Nanobody design against a Vibrionaceae phage tail assembly chaperone-like domain-containing protein

Target sequence: MYQYVICDDKNKIIGSLELNEKLDVDNYVDVTDRSDIENPSEYVGFFINRNTGELVAPEVIVPTKEETERAWRDSEIKVCAELKQEADHPYLAEINAYLQLLRDYPSQDDFPNGERPTRPVTPSGSAIIL

Starting nanobody, numbered sequentially along the chain: EVQLVESGGGVVQPGGSLRLSCVASRIGYRLSLIAWYRQTPGNQRDWLATISSKGQTGYADSVKGRFTVSRDNAKNTVYLQMNSLRPEDTALYYCRDLRTNYWGQGTLVTVSS

The predicted pose of the binder on its target:
């Protein structure tokens, strides 16, 4: 049983294939006896150097802190918008105040390193947004 | 000389389905290890799926779960069932026999609203 990874023109692994026969075709790389590639399908997205056999993980794109904080803010705005669709919400004023804090958050001088706006509570301290 | 022949291409809306066929031009030529590729203008052909004579299959991650390669050895035909089609699937689709390196001329698939 032969195991292959299939590469694109940039040596990126785009798929895997198991055959009962040997195949000698460019971009089909035999990994049958590779101890570092036990489950070839798990390496889709990795790169393999066809000359050295070196396996290289893809670059991990980590969102910047600004991107993370904007995504959080946008999610909170969406939650508030859903709550405002309820007629007669008893704490609408508190929700609208929080919405304004959310809208202004990226404009703060210490963004994205400052503190997030805090969800509103009732006068007794109970959560308004669950 | 042997020419593989693709058919079944056409215009389909997003979310639609098409089934492509791959046959050989010469009676008596048996399809062996068949791969499907697609090509957009200005790019190299991209591998999509492979099927062995015994029905072993492999898929590019970009199409796994949406495309299914199959074969009917009695008809000497290989198929590519394409489901949940997206505009980015628009391309010229080729079959290739990996044992002999014969290719088809391609069949055009257009996915547009």
């Amino acid at each position: 049983m032969y195991q292959y990874v299939i590469c694109d023109d940039k040596n990126k692994i785009i798929g895997s294939l198991e055959l009962n026969e040997k195949l000698d075709v460019d971009n089909y790389v035999d990994v049958t006896d590779r101890s570092d590639i036990e489950n070839p399908s798990e390496y889709v997205g990795f790169f393999i150097n066809r000359n050295t056999g070196e396996l290289v993980a893809p670059e991990v794109i980590v969102p910047t802190k600004e991107e993370t904080e904007r995504a959080w803010r946008d999610s909170e705005i969406k939650v508030c918008a859903e709550l405002k669709q309820e007629a007669d919400h008893p704490y609408l004023a508190e929700i609208n105040a929080y919405l304004q804090l959310l809208r202004d958050y990226p404009s703060q001088d210490d963004f994205p390193n400052g503190e997030r706006p805090t969800r509103p509570v009732t006068p007794s301290g109970s959560a308004i947004i669950l | 000389e042997v020419q593989l022949v693709e058919s079944g291409g056409g215009v389909v809306q997003p979310g639609g389905s098409l089934r492509l066929s791959c046959v050989a031009s010469r009676i008596g030529y048996r399809l062996s290890l068949i791969a499907w590729y697609r090509q957009t203008p200005g790019n190299q052909r991209d591998w999509l799926a492979t099927i062995s004579s015994k029905g072993q299959t492999g898929y590019a991650d970009s199409v796994k779960g949406r495309f299914t390669v199959s074969r009917d050895n009695a008809k000497n035909t290989v198929y590519l069932q394409m489901n949940s089609l997206r505009p980015e699937d628009t391309a010229l689709y080729y079959c290739r026999d990996l044992r002999t390196n014969y290719w088809g001329q391609g069949t055009l698939v257009t996915v547009s609203s």

All structures and binding effects described here were inferred by computation, and none was measured.

1. The first candidate changed the nanobody's Arg30 to Ser, Leu33 to Ile, Ser52 to Thr and Thr100 to Gly. It was predicted to bind worse than the starting design, which remained the baseline. Leu33 in CDR1 had rested against target Leu19 and Leu23, Ser52 had grazed target Leu19 and Glu21, and the other two had no stable contacts. The candidate could not be placed reliably, and no single replacement could be blamed.

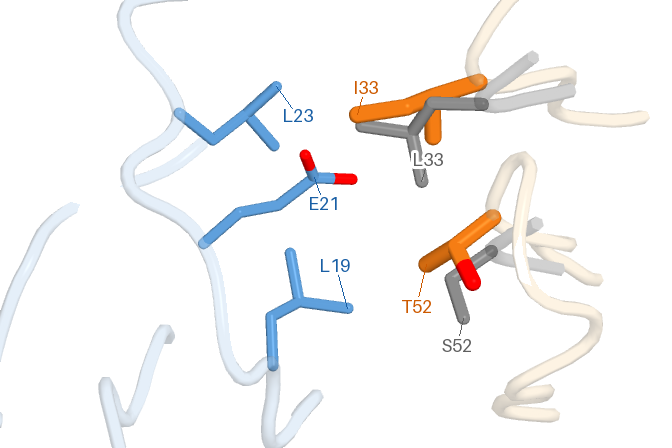
Leu33 to Ile and Ser52 to Thr beside target Leu19, Glu21 and Leu23, with old side chains gray, new ones orange and target residues blue. Dashes in these pictures mark polar contacts in a single prediction; the text counts only contacts that most of the models share.

2. Replacing Gly58 with Arg in CDR2 lowered predicted affinity, and the baseline stood. The glycine had lain just within reach of Ser16 and Leu17 on a target strand. With arginine, no dependable binding mode emerged, possibly because this close approach left little room for a side chain.

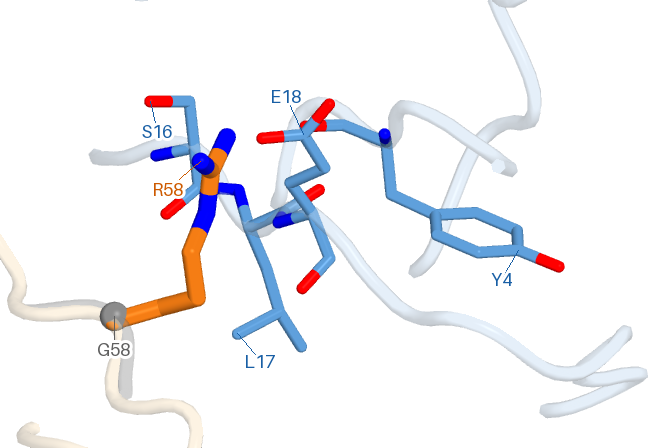
Gly58 to Arg, laid onto the earlier design's pose, with target Tyr4, Ser16, Leu17 and Glu18.

3. With Ala35 changed to Tyr and Arg99 to Asn, the modelled interface deteriorated, and both were dropped. Ala35 in CDR1 had only brushed target Tyr28. Arg99 in CDR3 had lain against target Glu21, formed a salt bridge with it and hydrogen-bonded to the backbone of target Lys22. The new pose was uncertain. Crowding by the tyrosine and loss of the positive charge were both plausible causes.

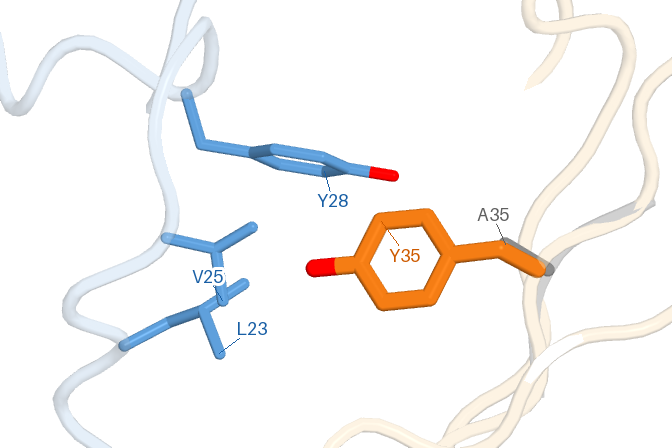
Ala35 to Tyr, laid onto the earlier design's pose, with target Leu23, Val25 and Tyr28.

4. Thr57 to Asp, in CDR2, was computed to be favorable and became part of the baseline. Both threonine and aspartate made only marginal contact with target Leu17, so the contacts did not explain the gain.

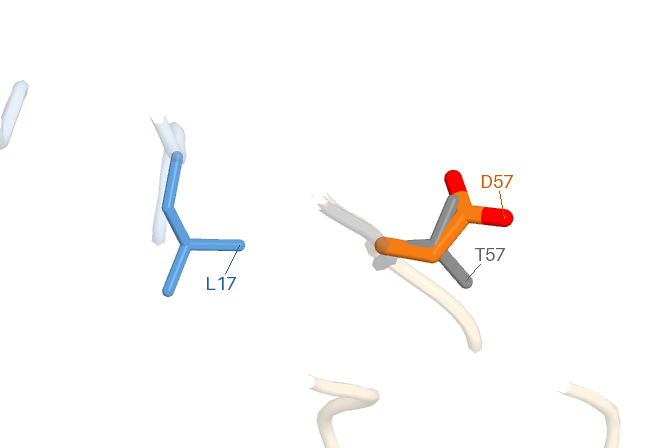
Thr57 to Asp near target Leu17.

5. The next candidate combined Gly58 to Tyr with Leu98 to Ile. Predicted affinity fell sharply, and neither was kept. Leu98 in CDR3 had filled a hydrophobic patch formed by target Leu23, Val25 and Tyr28. No trustworthy pose remained. A large ring beside the target's Ser16 and Leu17 could have been responsible, as could isoleucine's different branching at the patch.

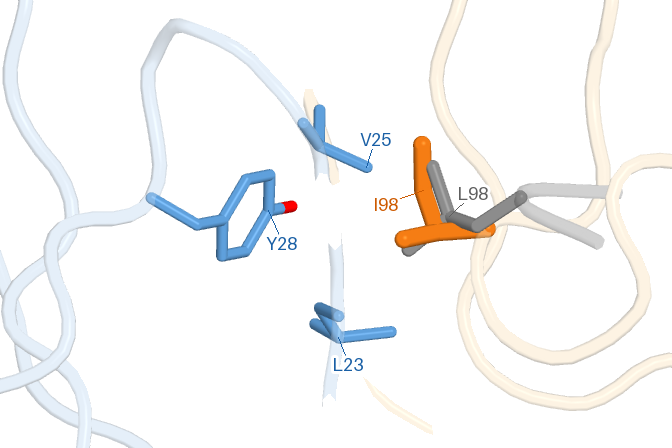
Leu98 to Ile with target Leu23, Val25 and Tyr28.

6. When Lys54 in CDR2 was replaced with Glu, the modelled interface improved, and the candidate became the baseline. The lysine had made no lasting contact, whereas the glutamate hydrogen-bonded to Asn20 in a target loop. The nanobody's Gln56 also gained a hydrogen bond to that residue. A carboxylate is a good acceptor for an asparagine amide, and this small polar network probably accounted for the gain.

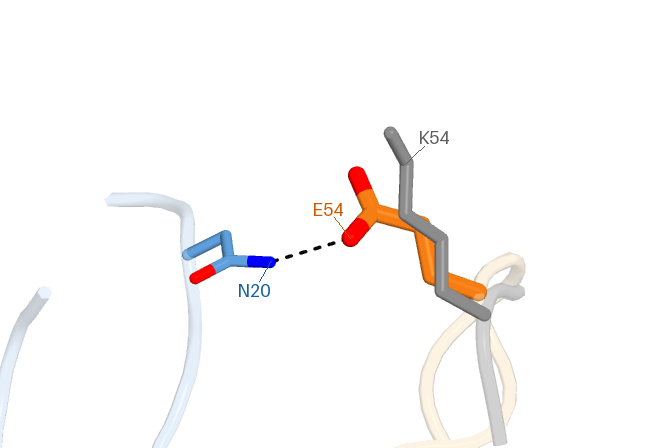
Lys54 to Glu with target Asn20.

7. A candidate carrying Thr50 to Leu and Tyr59 to Arg, both in CDR2, was predicted to bind much worse and was set aside. Thr50 had touched target Leu17 and hydrogen-bonded to target Tyr28. Leucine contacted both but had no hydroxyl to make the bond. Tyr59 had skimmed target Ile14, Gly15 and Ser16, while arginine reached only Gly15. The nanobody's Trp47 gave up contact with target Gly15 and gained packing against Tyr28, and Gln56 lost its new bond to target Asn20. The missing hydroxyl may have mattered, but the two replacements were not separated.

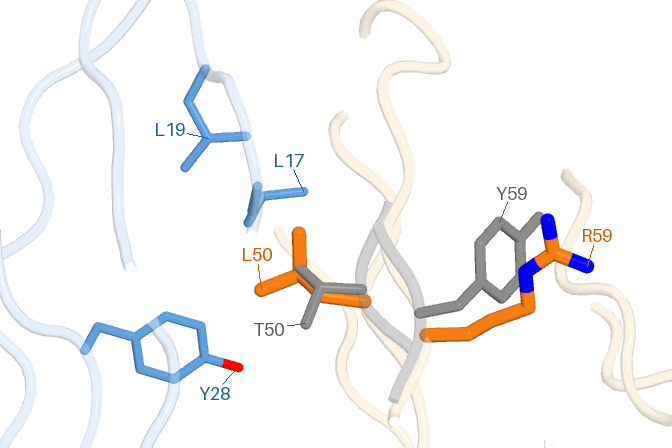
Thr50 to Leu and Tyr59 to Arg with target Leu17, Leu19 and Tyr28.

8. Thr50 to Gln, on its own, was computed to be strongly unfavorable, leaving the baseline unchanged. The complex could no longer be modelled with confidence. Glutamine can form hydrogen bonds, so polarity alone was evidently insufficient. Together with the leucine candidate, this suggested that the space by target Leu17 and Tyr28 suited a short side chain bearing a hydroxyl.

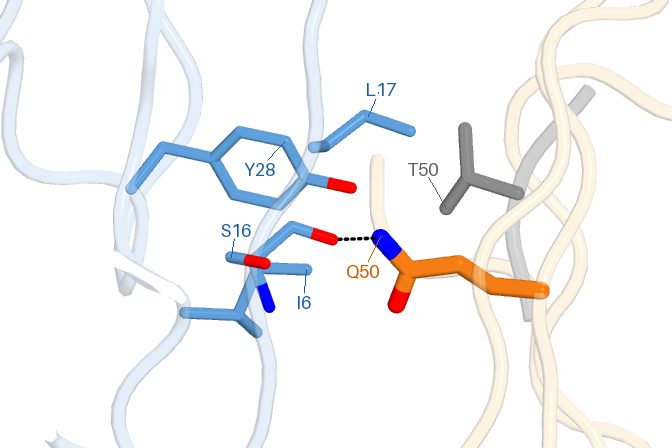
Thr50 to Gln with target Ile6, Ser16, Leu17 and Tyr28.

9. Changing Leu98 to Asn lowered predicted affinity, and the baseline kept its leucine. Asparagine retained contact with target Val25 and added a hydrogen bond to target Tyr28, but no longer packed against Leu23 or Tyr28. The nanobody's Trp47 also lost its contact with target Gly15 and its own bond to Tyr28. In this background, the new bond apparently did not compensate for those losses.

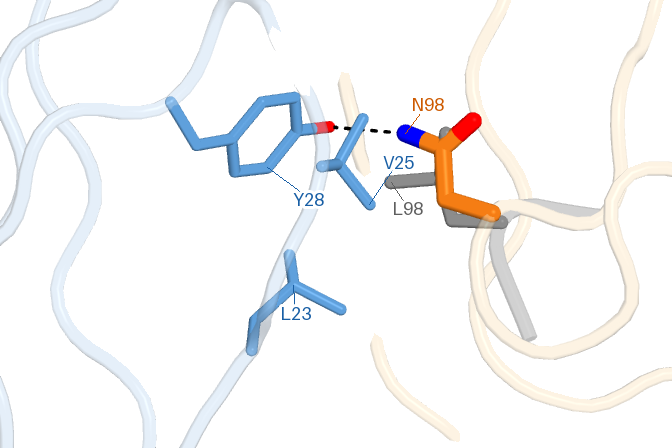
Leu98 to Asn with target Leu23, Val25 and Tyr28.

10. Asp57 to Ile left predicted affinity essentially unchanged and was not adopted. Isoleucine, like aspartate, scarcely reached target Leu17. That a hydrophobic residue served as well as an acidic one argued against charge as the source of the earlier gain at this position.

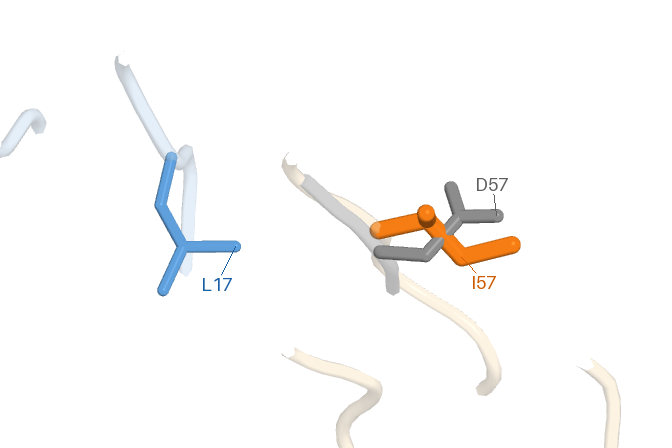
Asp57 to Ile near target Leu17.

11. Ser32 to Asn was tried together with Leu98 to Asn. The modelled interface deteriorated, so the baseline held. Neither residue at position 32, in CDR1, engaged the target consistently. Asn98 lay against target Val25 and Tyr28 and hydrogen-bonded to the latter, but again lacked leucine's contact with target Leu23. The result resembled that of Asn98 alone.

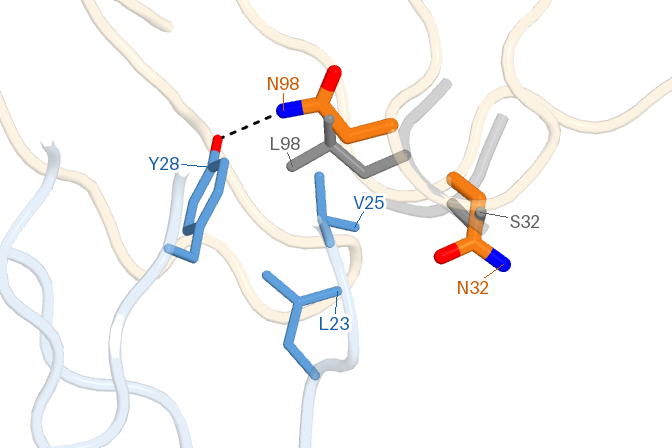
Leu98 to Asn and Ser32 to Asn, with target Leu23, Val25 and Tyr28.

12. This candidate changed Leu33 to Ile, Asp57 to Ile, Leu98 to Asn and Arg99 to Lys. Predicted affinity rose, and all four entered the baseline. Ile33 kept the contact with target Leu23 and exchanged Leu19 for Glu21. Lys99 preserved the salt bridge to target Glu21 and restored packing against it, which Arg99 had by then lost. Asn98 made the same contacts as in the previous candidate, Ile57 stayed peripheral, and Gln56 stopped packing against target Asn20. Since Ile57 alone had been neutral and Asn98 alone unfavorable, the closer fit around Glu21 was a plausible explanation, although no replacement was isolated here.

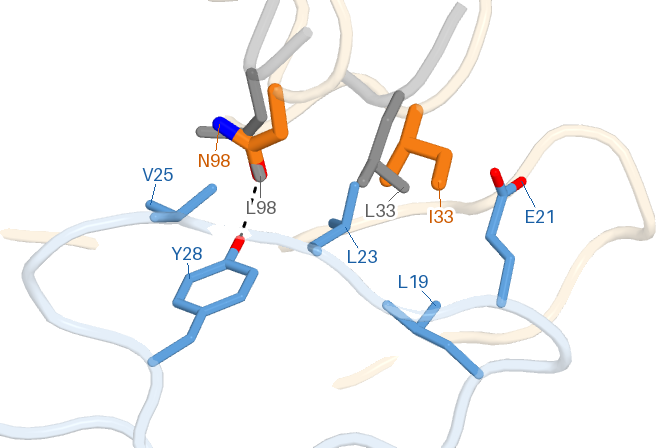
Leu98 to Asn and Leu33 to Ile with target Leu19, Glu21, Leu23, Val25 and Tyr28.

13. Ser53 to Thr, in CDR2, was predicted to bind about as well as the baseline and was not carried forward. Neither side chain held a contact with the target. Elsewhere, Gln56 regained packing against target Asn20 and Asn98 reached target Leu23, with no evident benefit.

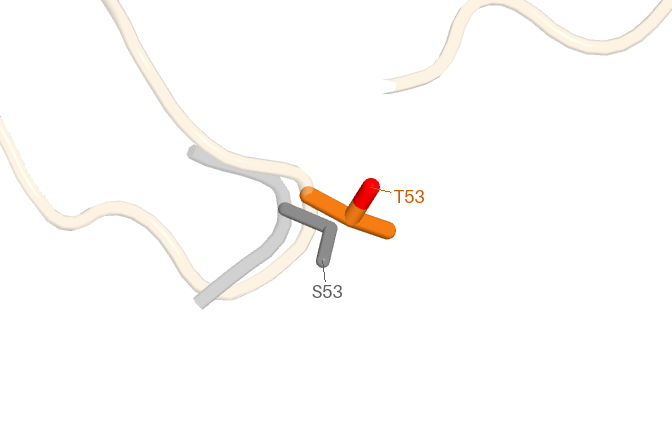
Ser53 to Thr, with no target residue close enough to be drawn.

14. Gly58 to Ser, Tyr59 to Pro, Asn98 to Thr and Lys99 to Gly were introduced together. The combination was computed to be highly unfavorable and was discarded. It gave no reliable pose. Glycine removed the charge that had paired with target Glu21, threonine replaced the amide bonded to target Tyr28, and proline could have distorted the backbone beside target Ile14 to Ser16. Their separate effects, and that of the serine, remained unknown.

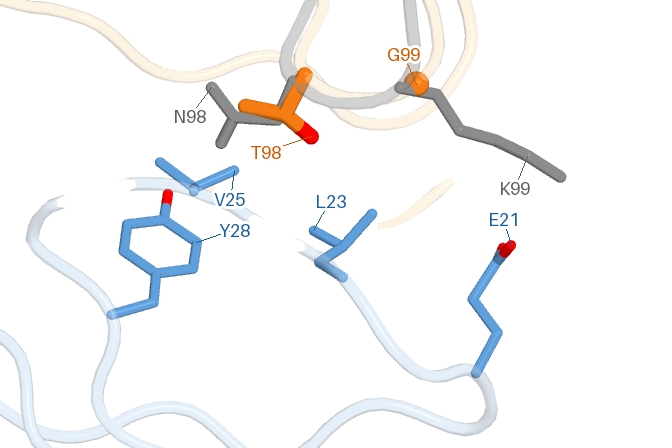
Asn98 to Thr and Lys99 to Gly, laid onto the earlier design's pose, with target Glu21, Leu23, Val25 and Tyr28.

15. With Gly58 changed to Trp and Asn98 to Asp, predicted affinity fell steeply, and the baseline was retained. Tryptophan spread over target Leu17, Glu18 and Leu19, aspartate kept asparagine's contacts, and the nanobody's Tyr37 gained a hydrogen bond to target Asn27. However, Ile33 lost both target Glu21 and Leu23, and Trp47 lost its bond to target Tyr28. The bulky ring may have displaced the nanobody, or the new charge may have been poorly suited to a hydrophobic patch on an acidic target.

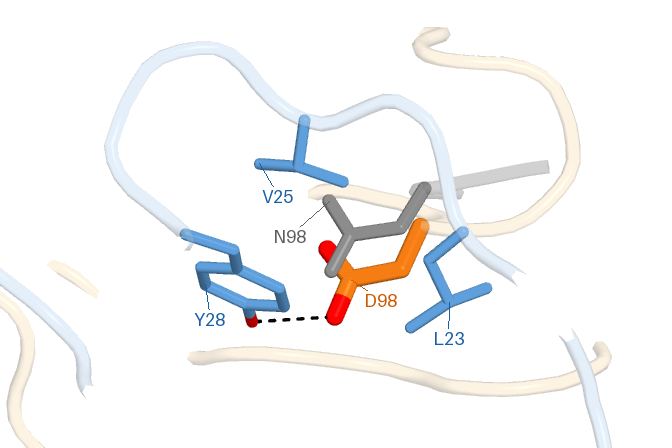
Asn98 to Asp with target Leu23, Val25 and Tyr28.

16. Pairing Ser32 to Asn with Arg96 to Asn improved the modelled interface and gave a new baseline. Arg96 in CDR3 had grazed target Val25 and Asp26, and neither new asparagine made a stable contact. Tyr37 gained the bond to target Asn27 and Asn98 reached target Leu23, while Trp47 lost its bond to target Tyr28. Each of these shifts had also appeared in a candidate that brought no gain, so the contacts left the improvement unexplained.

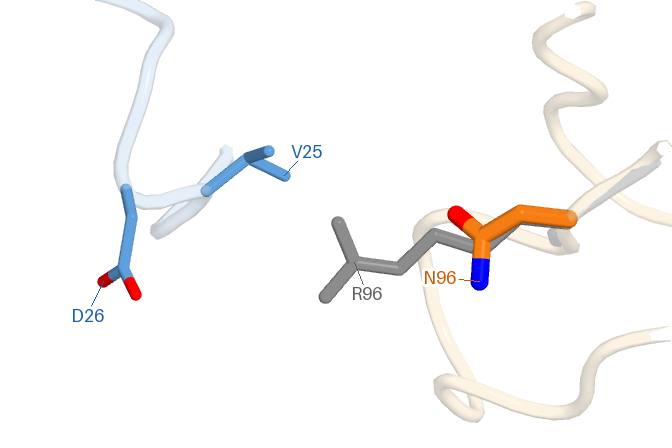
Arg96 to Asn near target Val25 and Asp26.

17. Returning Ile33 to Leu was predicted to weaken binding, so isoleucine stayed. Leucine touched target Leu19 as well as Glu21 and Leu23, but Lys99 no longer packed against Glu21. This single replacement showed a preference for isoleucine in this background, perhaps because its shape let the lysine settle against the glutamate.

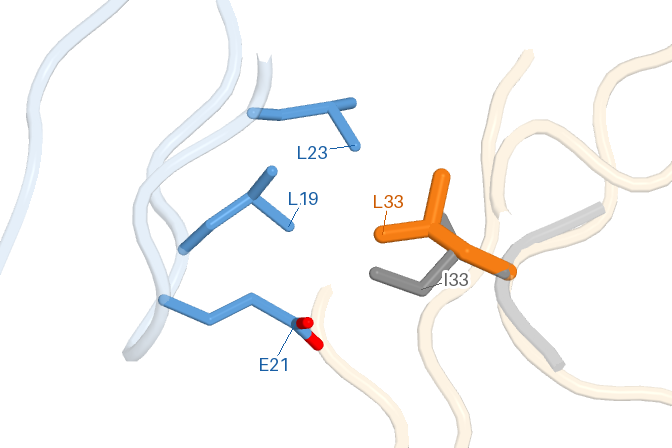
Ile33 to Leu with target Leu19, Glu21 and Leu23.

The best design was candidate 16, which had a confidently modelled interface and was predicted to bind far better than the start. It carried Asn32, Ile33, Glu54, Ile57, Asn96, Asn98 and Lys99.

Final sequence: EVQLVESGGGVVQPGGSLRLSCVASRIGYRLNIIAWYRQTPGNQRDWLATISSEGQIGYADSVKGRFTVSRDNAKNTVYLQMNSLRPEDTALYYCNDNKTNYWGQGTLVTVSS

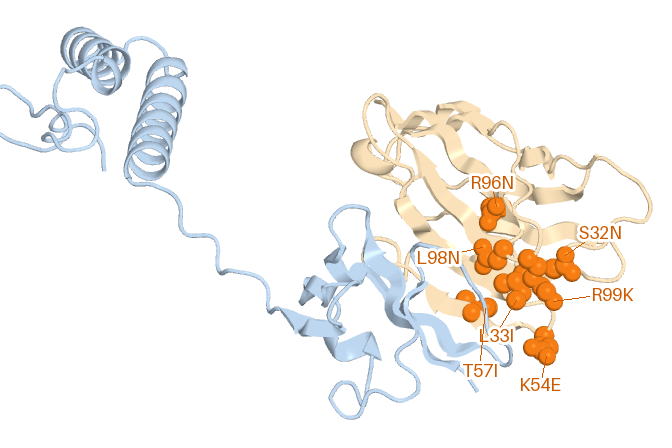
The whole final complex, with the target pale blue, the nanobody pale orange and side chains that differ from the start as orange spheres.

The predictions favored a binder that covered the target's hydrophobic strand residues and supplied polar partners to the adjoining loops. In the framework, which was never varied, Trp47 covered target Ile6 and Ile14, Asp61 paired backbone to backbone with Ile14 and touched Val44, Tyr37 bonded to Asn27, and Gln44 rested on Asp9. In CDR2, the preference was for a short hydroxyl-bearing Thr50 by target Leu17 and Tyr28, and an acceptor, Glu54, for target Asn20. Gln56 lay on target Leu19 and bonded to Asn20 and the nearby backbone.

Around target Glu21 and Leu23, the favored arrangement was a branched hydrophobic Ile33 with a positive residue at 99, best represented by lysine. Position 98 faced target Leu23, Val25 and Tyr28, where asparagine appeared in an improved design only alongside Ile33, Ile57 and Lys99. Positions 53 and 57 allowed some variation.

The predictions argued against longer side chains at 50, any replacement of Gly58 and loss of the charge at 99, although much of that evidence came from combined replacements. Added contacts did not reliably raise predicted affinity, particularly when established ones were lost nearby.